Engineer: The target is the UPF0102 protein IAA08_12695 from Eubacteriales: MGKESYESGKFYERQAVLWLKERGYEILEQNFRSPFGEIDIIARQKSQIVFVEVKYRSGNKWGTPQEAVTRQKKRRISNTALYYMTCYCKEKDRQCRFDVLCTDGKEMTLYKNAFDYCGIQSFF

The starting antibody Fv is: VH: EVQLQQSGAELVRPGASVKLSCTASGFSITRYFMHWVKQRPEQGLEWIGRISTFNGVTRYAPKFQDKATITADTSSNTAYLQLSSLTSEDTAVYYCTRSKLMGSSPLAYWGQGTTLTVSS VL: DIQMTQTTSSLSASLGDRVTISCRASQDIYDNLNWYQQKPDGTVKLLIYYASRLQSGVPSRFSGSGSGTDYSLTISNLEQEDIATYFCQQSDSYPWTFGGGTKVEIK

The two are predicted to dock like this:
């Protein structure tokens, strides 16, 4: 189960990269890690840096973007994004957004601006 | 309650400099982008730039690059807009506003505006 | 720079009317479009963000629509308090830019 889940997740992340490239995104990083978490894909769409969480869902229905990514995961992605922009991104002042790319294995759906930054301010 | 309290009206002579302030309450400016927006009479709104006080990164619209300096003082929870070499074109109302830190979030909260008059 | 155009600078309408304000971007802004209301006293409030999402506390008679380069703000049932100037703004790329504004008056 864990081995199959890991390999399936890696497969869908690779498919997500191809899907994004076909739609004009430039891939900057894959599986970017920070002390705070990991981001599946970091891409650029023209003027924006795009942080993408890839989600695999079997079946016919997908929930809302909020249902696809937990509050804790959103916080980890947010903190990792800030780390990336501060320490690794050459274009530190470039605008960014957080997307979720959902797939059932047949189709991919990109939810743009799926959630807002919720990093450091969540520590209160 | 989120509030942005801006400094009072200013009347200045051409060639001078001015520093406008915006004090936040109900949140820490270190957790948001702080922006400044200009509005001249009979004209629309112009985005001047923004600052992230967390990492010190600023961004300016090109036309304000040599006119405006945005700074912040985290200890007083205050953002500043300094305008240099004032001309009549700088006569306007100046708004401070915030957006979420990171992302393309909208300008969700606005200060009351500060009127700057530059007269010879 | 992305230019934002509101071709209608002012309009007059009756109470209860459906009012639509148009906004066009000089290039695709990928739904990164926001609408603001400025009251006569200068107070500015966010109404709509990401083209169609209603800001908390804003009456449901306001709605946003559009995609690509063409966007609209609709007031479905114009009220006295809606006397204001409405601005569109793109947040797709720096510098952020605003439309010229559309002033709404009641007959």
């Amino acid at each position: 189960m864990g081995k199959e889940s890991y390999e399936s997740g890696k497969f869908y992340e690779r498919q997500a990269v191809l899907w994004l490239k076909e739609r004009g995104y430039e891939i900057l990083e894959q599986n970017f890690r920070s002390p705070f978490g990991e981001i599946d894909i970091i891409a650029r769409q023209k003027s924006q840096i795009v942080f993408v969480e890839v989600k695999y869902r079997s079946g016919n229905k997908w929930g809302t973007p909020q249902e696809a990514v937990t509050r804790q995961k959103k916080r980890r992605i947010s903190n990792t994004a800030l780390y990336y922009m501060t320490c690794y991104c050459k274009e530190k002042d470039r605008q960014c957004r957080f997307d979720v790319l959902c797939t059932d294995g047949k189709e991919m759906t990109l939810y743009k601006n799926a959630f807002d930054y919720c990093g450091i301010q969540s520590f209160f | 309650e989120v509030q942005l309290q801006q400094s009072g009206a200013e009347l200045v002579r051409p060639g001078a400099s001015v520093k406008l302030s915006c004090t936040a309450s109900g949140f820490s400016i270190t957790r948001y982008f702080m922006h400044w927006v200009k509005q001249r009479p009979e004209q629309g709104l112009e985005w001047i730039g923004r600052i992230s006080t967390f990492n010190g990164v600023t961004r300016y619209a090109p036309k304000f690059q040599d006119k405006a300096t945005i700074t912040a003082d985290t200890s007083s929870n205050t953002a500043y807009l300094q305008l240099s070499s004032l001309t009549s074109e700088d006569t306007a109302v100046y708004y401070c506003t915030r957006s979420k830190l990171m992302g393309s979030s909208p300008l969700a909260y606005w200060g009351q505006g500060t009127t700057l008059t530059v007269s010879s | 720079d992305i230019q934002m155009t509101q071709t209608t600078s002012s309009l007059s309408a009756s109470l209860g009317d459906r009012v639509t304000i148009s906004c066009r971007a000089s290039q695709d802004i990928y739904d990164n479009l926001n609408w603001y209301q400025q009251k006569p006293d200068g107070t500015v409030k966010l109404l709509i963000y990401y083209a169609s999402r209603l800001q908390s506390g804003v009456p449901s008679r306001f709605s946003g629509s559009g995609s690509g380069t063409d966007y609209s703000l609709t007031i479905s049932n114009l009220e006295q308090e809606d006397i204001a100037t409405y601005f569109c703004q793109q947040s797709d790329s720096y510098p952020w830019t605003f439309g010229g504004g559309t002033k709404v008056e009641i007959k």

Where does it sit?

Analyst: Across a helix bearing Leu82 and Met85, a strand bearing Cys96 and Arg97, and nearby loops including Asp93, Gln95 and Tyr117. Binder residues are marked heavy or light, numbered sequentially along each chain; unmarked residues are the target's. All structures and outcomes here are computed, not measured. The starting design is the first reference.

Engineer: Should heavy Val57→Ser/Leu101→Phe with light Tyr30→Asp/Trp96→Tyr be avoided?

Analyst: Yes, predicted binding drops sharply. In the reference, these positions rest against Lys92 and Asp93, Tyr117, Gln45 and Lys46, and Gln95, respectively. The variant has no reliable pose, so the cause is unclear.

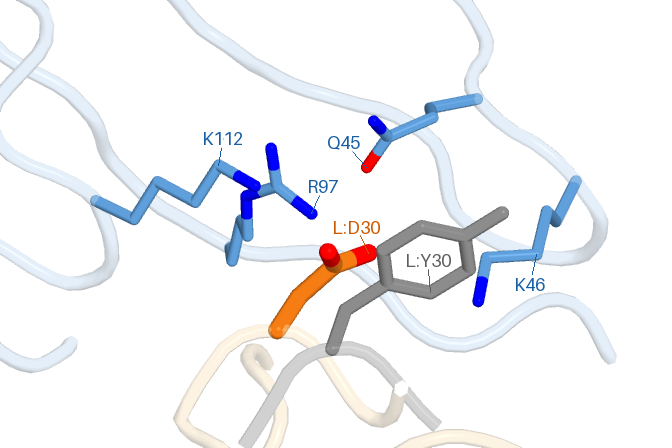
Light Tyr30→Asp near Gln45, Lys46, Arg97 and Lys112, with the old side chain gray, the new one orange and target residues blue. Throughout, dashed lines are the polar contacts of just the one model drawn; the description keeps to bonds found in a majority of the models.

Engineer: Against the reference, does heavy Tyr32→Ser with light Asn32→Ser/Ser93→Thr/Tyr94→Leu improve binding?

Analyst: No, predicted binding declines steeply. Light Asn32 hydrogen-bonds to Asn113 and light Tyr94 lies against Gln95, while the other two make only glancing contact. Smaller replacements may weaken that support, but no dependable structure emerges to show it.

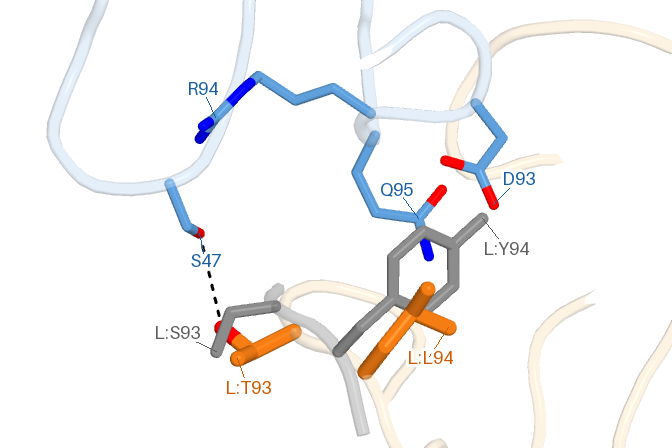
Light Tyr94→Leu/Ser93→Thr beside Ser47, Asp93, Arg94 and Gln95.

Engineer: Would heavy Val57→Tyr/Lys100→Arg make binding worse or better?

Analyst: Much worse, by prediction. Heavy Val57 meets Lys92 and Asp93, and heavy Lys100 meets Asp116. Arginine keeps the positive charge but is bulkier at its tip. With the variant's placement uncertain, neither substitution can be singled out.

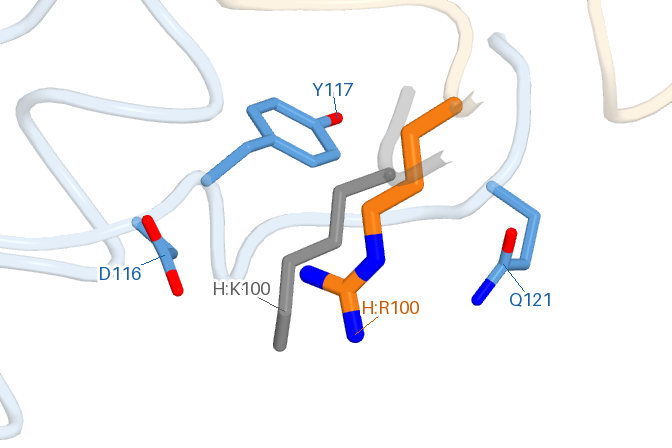
Heavy Lys100→Arg near Asp116, Tyr117 and Gln121.

Engineer: How does heavy Phe33→Tyr/Met102→Leu change binding?

Analyst: It leaves predicted binding about level, and the reference stays. Heavy position 33 makes no lasting contact either way. Heavy Met102, in CDR-H3, fills a hydrophobic pocket; the shorter leucine keeps Ala81, Leu82, Met85 and Tyr117 but loses Phe51, Cys96 and Phe98. Partial filling apparently suffices here.

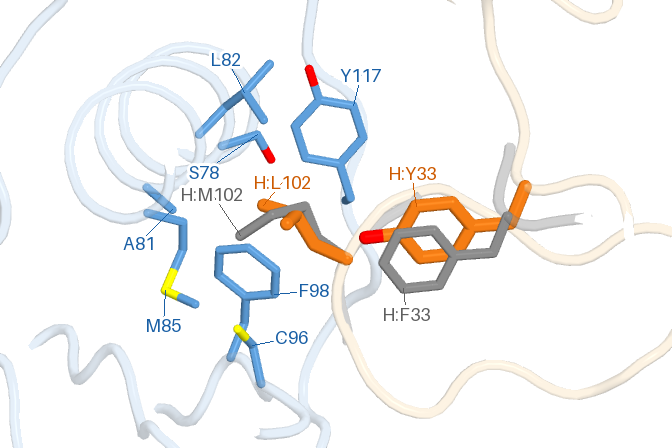
Heavy Met102→Leu/Phe33→Tyr with Ala81, Leu82, Met85, Cys96, Phe98 and Tyr117.

Engineer: Should heavy Arg31→Ser with light Asp92→Tyr be avoided?

Analyst: No, it boosts predicted binding and becomes the reference. Light Tyr92 keeps a backbone hydrogen bond to Gln48 and adds packing against it, though the bond to Ser47 goes. Heavy position 31 lets go of Gln121, and light Arg53 loses its bond to Lys112. The ring's broader surface may outweigh those losses, but the substitutions are not tested separately.

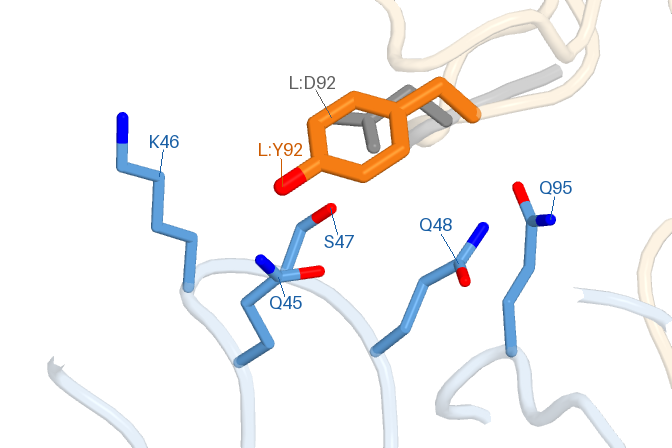
Light Asp92→Tyr beside Lys46, Ser47, Gln48 and Gln95.

Engineer: Compared with this reference, does heavy Val57→Ser/Thr58→Ile/Leu101→Arg/Ser104→Asp bind better?

Analyst: No, modelled binding falls a long way, leaving no trustworthy pose. In the reference, heavy Leu101 nestles against Leu82 and Tyr117, and heavy Ser104 pairs backbones with Cys96. Charges may suit that partly hydrophobic area poorly, although the changes beside Asp93 could also matter.

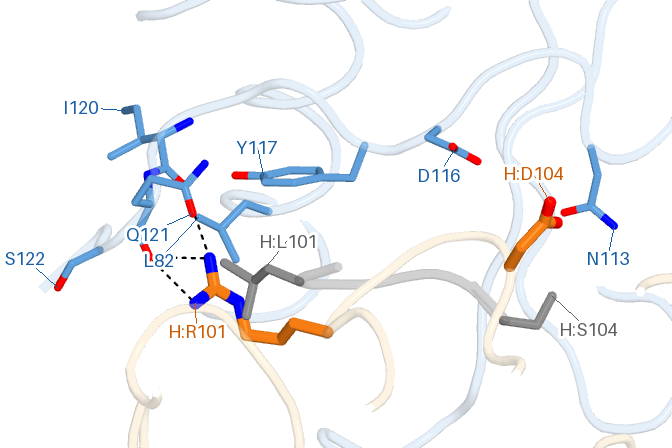
Heavy Ser104→Asp/Leu101→Arg near Leu82, Asp116, Tyr117 and Gln121.

Engineer: Would heavy Arg50→Ser/Thr58→Arg with light Arg53→Thr hurt or help?

Analyst: It is predicted to hurt badly. Heavy Arg50 hydrogen-bonds to the backbone of Asp93, which heavy Thr58 only grazes, and light Arg53 to that of Asn113. Short side chains probably cannot span those gaps, but the variant's structure is too uncertain to tell.

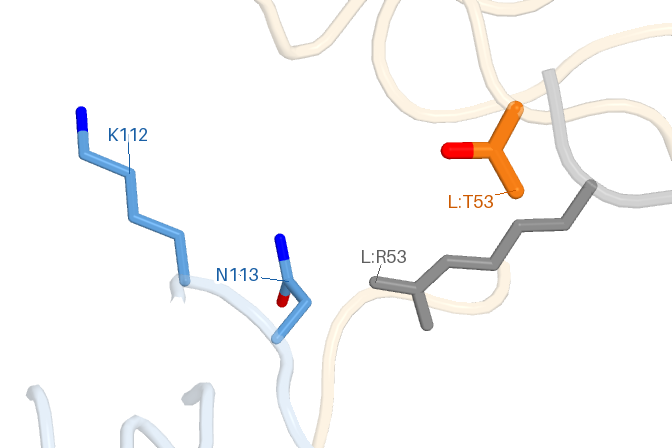
Light Arg53→Thr beside Lys112 and Asn113.

Engineer: What does heavy Val57→Tyr with light Ser93→Pro/Trp96→Thr do to binding?

Analyst: It severely erodes predicted binding. Heavy Tyr57 still covers Lys92 and Asp93, but light Thr96 gives up tryptophan's packing and hydrogen bond with Gln95. Despite new contacts elsewhere, heavy Arg59 loses its bond to the Asp93 backbone and light Tyr92 its bond to Gln48. The rigid proline may distort CDR-L3.

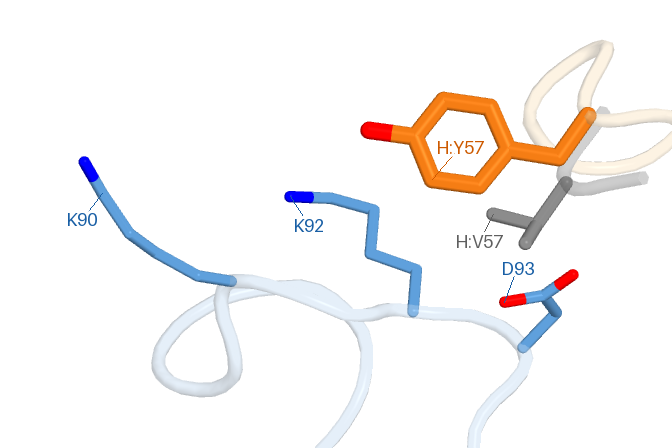
Heavy Val57→Tyr near Lys90, Lys92 and Asp93.

Engineer: Should heavy Gly56→Arg/Val57→Tyr be avoided?

Analyst: Yes, predicted binding plunges. Heavy Arg56 finds no stable partner, and heavy Tyr57 keeps only Lys92. Heavy Arg50 and Arg59 both release the Asp93 backbone, and light Tyr92 loses its Gln48 bond, though light Tyr94 gains one to Gln95. Replacing a flexible glycine could strain CDR-H2.

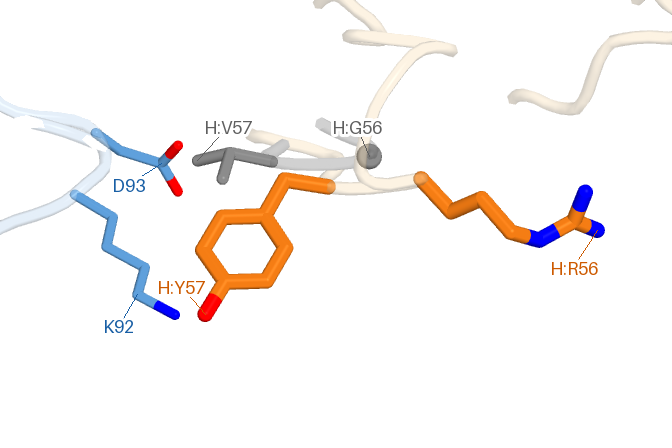
Heavy Val57→Tyr/Gly56→Arg near Lys92 and Asp93.

Engineer: Does heavy Asn55→Asp/Val57→Tyr with light Tyr30→Asp/Trp96→Thr improve on the reference?

Analyst: Yes, predicted binding improves, and this becomes the reference. Light Tyr30 by now only brushes Gln45 and Lys112, whereas aspartate forms salt bridges with Arg97 and Lys112. That charge pairing plausibly offsets lost hydrogen bonds, including heavy Asn55's to Thr86 and light Trp96's to Gln95. Heavy Tyr57 rests on Lys92. All but heavy Asp55 also appear in earlier losing variants, so context evidently matters.

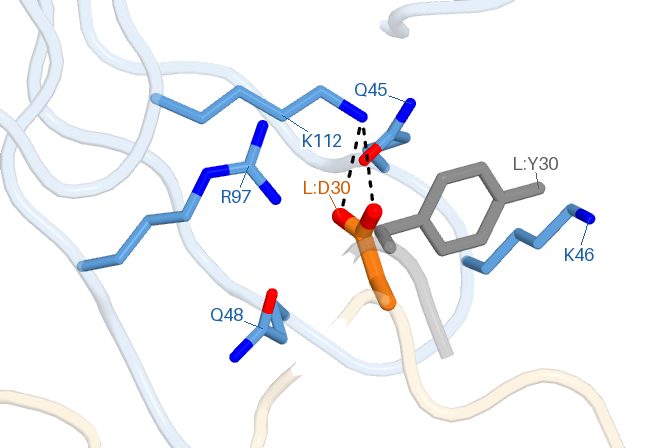
Light Tyr30→Asp among Gln45, Lys46, Arg97 and Lys112.

Engineer: Would heavy Ser105→Thr/Pro106→Ile with light Ser93→Thr make binding worse or better?

Analyst: Better, in the prediction, so it is carried forward as the reference. Heavy Ser105 has no lasting contact, but threonine hydrogen-bonds to Gln95 through both backbone and side chain. Heavy Ile106 stays off the target, and light Thr93 remains peripheral. Heavy Gly103 gains backbone pairing with Cys96, while light Ser91 loses its bond to Gln95 and heavy Ser104 its bond to Gln48. CDR-H3 may be settling better along the strand.

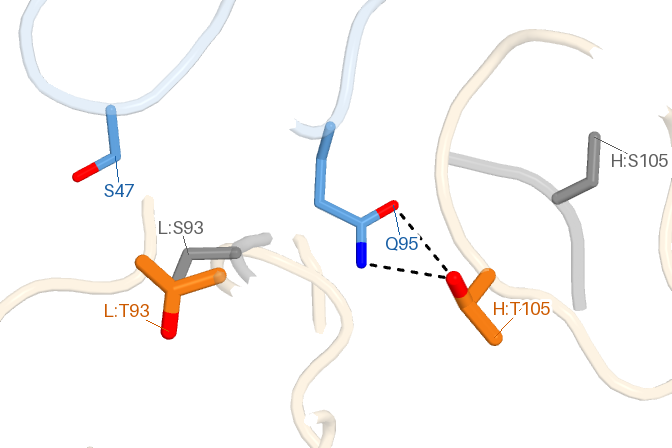
Light Ser93→Thr and heavy Ser105→Thr near Ser47 and Gln95.

Engineer: How does heavy Phe54→Thr with light Ser91→Lys/Tyr94→Ser affect binding?

Analyst: It erodes predicted binding. Heavy Phe54 packs against Leu82, Thr86, Phe123 and Phe124, and light Tyr94 spans Asp93, Arg94 and Gln95. Their small replacements hardly reach the target, and light Lys91 adds little. Lost aromatic surface is a likely cause, and heavy Ser104 also unpairs from Cys96.

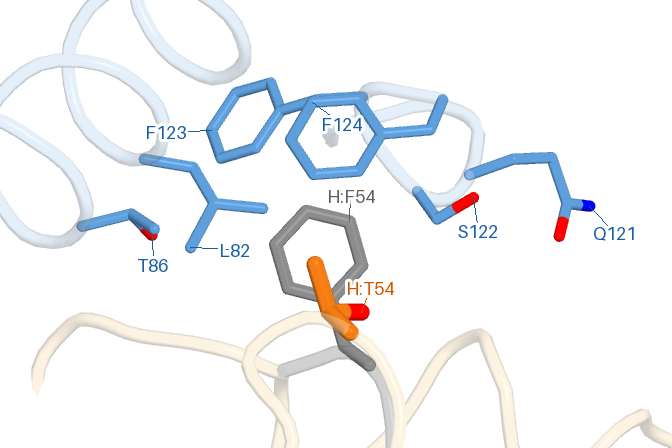
Heavy Phe54→Thr near Leu82, Thr86, Phe123 and Phe124.

Engineer: Should heavy Gly103→Arg with light Tyr92→Trp/Thr93→Ile/Tyr94→Asn be avoided?

Analyst: Yes, predicted binding drops. Heavy Arg103 gains a salt bridge to Asp116, and light Trp92 adds backbone bonds to Ser47 and Gln95. However, heavy positions 103 and 104 both lose their pairing with Cys96, and light Asn94 trades broad packing for a bond to the Asp93 backbone. The new polar contacts seem insufficient compensation.

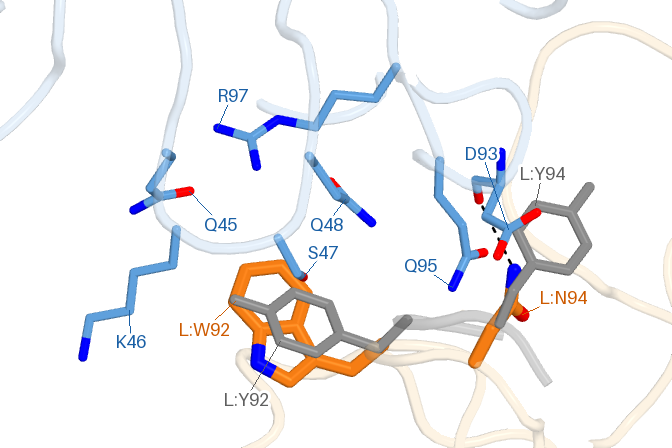
Light Tyr92→Trp/Tyr94→Asn beside Lys46, Ser47, Gln48, Asp93 and Gln95.

Engineer: Does heavy Phe54→Ala/Asp55→Pro/Met102→Gln/Ser104→Gly bind better than the reference?

Analyst: No, expected binding declines drastically, and the model cannot place the variant reliably. The substitutions remove the ring beside Leu82, put a polar amide where methionine fills the pocket, and alter flexibility in both loops. Any of these could contribute.

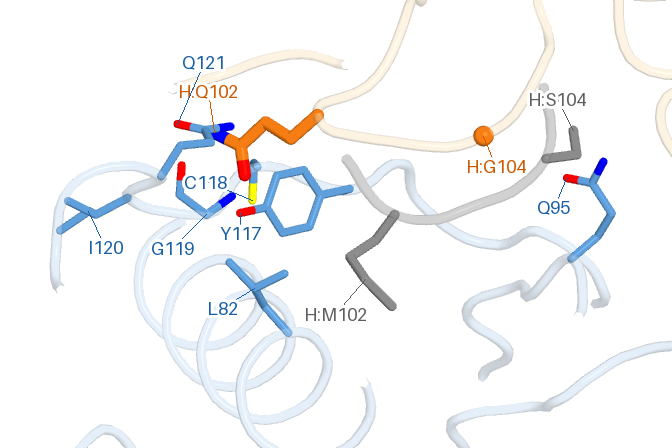
Heavy Met102→Gln/Ser104→Gly near Leu82, Gln95 and Tyr117, with the variant laid onto the reference's pose.

Engineer: Would heavy Leu101→Ala with light Arg53→Gln/Tyr92→Val be worse or better?

Analyst: Far worse, as modelled. In the reference, heavy Leu101 contacts Leu82, Tyr117 and Gln121, light Arg53 bonds to the backbones of Lys112 and Asn113, and light Tyr92 covers Ser47 and Gln48. Shrinking all three probably thins the interface, though no credible pose confirms it.

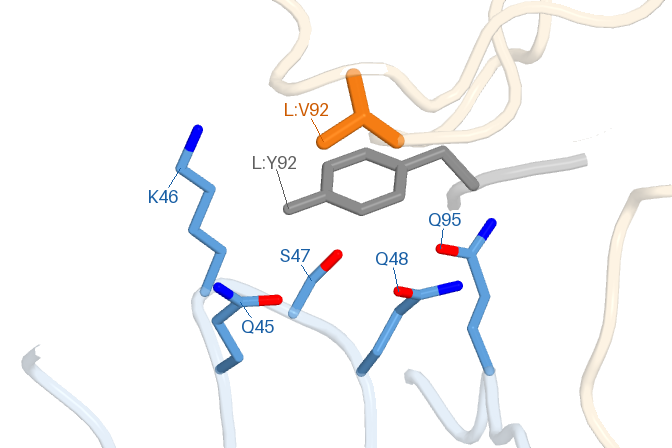
Light Tyr92→Val near Ser47, Gln48 and Gln95.

Engineer: What does heavy Thr30→Gln/Ser31→Asn with light Asp28→Glu/Ser91→Leu do?

Analyst: It weakens predicted binding. Heavy Asn31 meets Gln121 as the serine now does, and the other positions have little or no contact before or after. These local contacts explain little, but heavy Lys100 loses its salt bridge with Asp116, which may contribute.

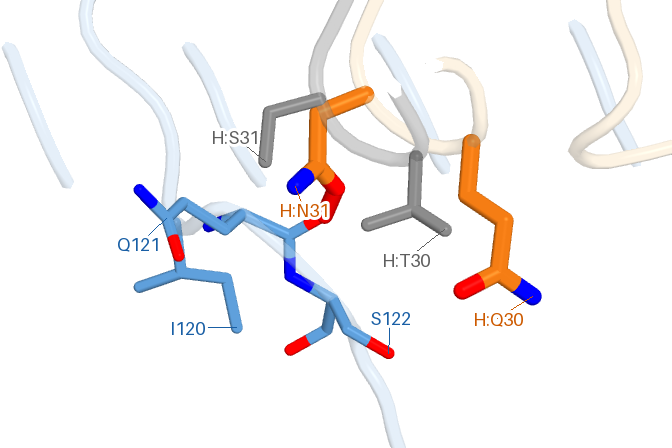
Heavy Ser31→Asn/Thr30→Gln beside Ile120, Gln121 and Ser122.

Engineer: Should light Arg53→Lys/Ser91→Thr/Tyr94→Arg be avoided?

Analyst: Yes, predicted binding falls. Light Arg94 gains a salt bridge with Asp93 but gives up packing on Arg94 and Gln95. Light Lys53 keeps only the backbone bond to Asn113, and light Thr91 stays marginal. The bridge between heavy Lys100 and Asp116 disappears again, so the losses seem to outweigh the new charge pair.

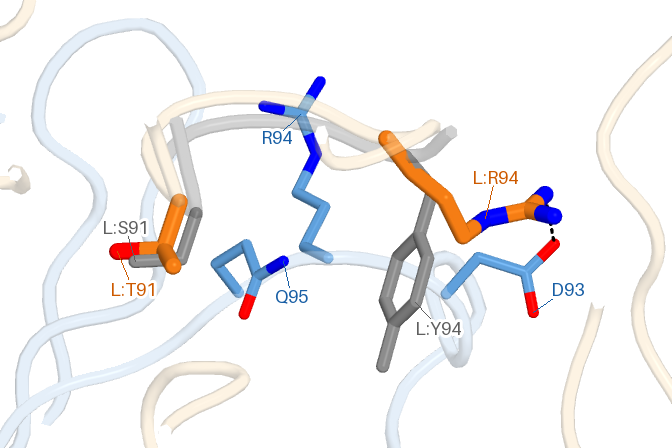
Light Tyr94→Arg/Ser91→Thr near Asp93, Arg94 and Gln95.

Engineer: Which design is best overall?

Analyst: The reference from round eleven, with a confidently modelled interface and far better predicted binding than the start. It carries heavy Arg31→Ser/Asn55→Asp/Val57→Tyr/Ser105→Thr/Pro106→Ile and light Tyr30→Asp/Asp92→Tyr/Ser93→Thr/Trp96→Thr.

Its sequence is: VH: EVQLQQSGAELVRPGASVKLSCTASGFSITSYFMHWVKQRPEQGLEWIGRISTFDGYTRYAPKFQDKATITADTSSNTAYLQLSSLTSEDTAVYYCTRSKLMGSTILAYWGQGTTLTVSS VL: DIQMTQTTSSLSASLGDRVTISCRASQDIDDNLNWYQQKPDGTVKLLIYYASRLQSGVPSRFSGSGSGTDYSLTISNLEQEDIATYFCQQSYTYPTTFGGGTKVEIK

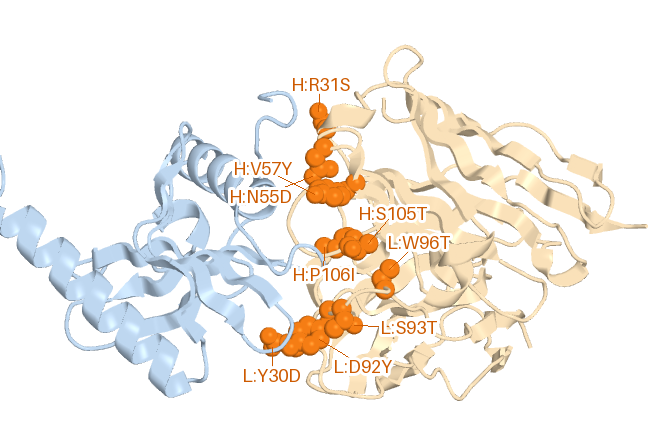
The final complex, with the target pale blue, the binder pale orange and side chains that differ from the start as orange spheres.

Engineer: What does this target want from a binder?

Analyst: The predictions favor a hydrophobic center: leucine at heavy 101, methionine or possibly leucine at heavy 102, and phenylalanine at heavy 54, gathered around Leu82. Beside it, heavy Gly103 and Ser104 pair backbones with Cys96, and heavy Thr105 holds Gln95. Tyrosines at light 92 and 94 cover the neighboring loops.

Around the rim, they favor matched charges: light Asp30 facing Arg97 and Lys112, heavy Arg59 facing Asp93, and heavy Lys100 facing Asp116, with light Arg53 reaching the backbone at Lys112 and Asn113.

They disfavor shrinking the contacting aromatics, putting polar or charged side chains in the hydrophobic center, enlarging light Ser91, and gaining a salt bridge at the cost of backbone pairing or broad packing. Every round changes several positions together, so each single-position preference remains an inference.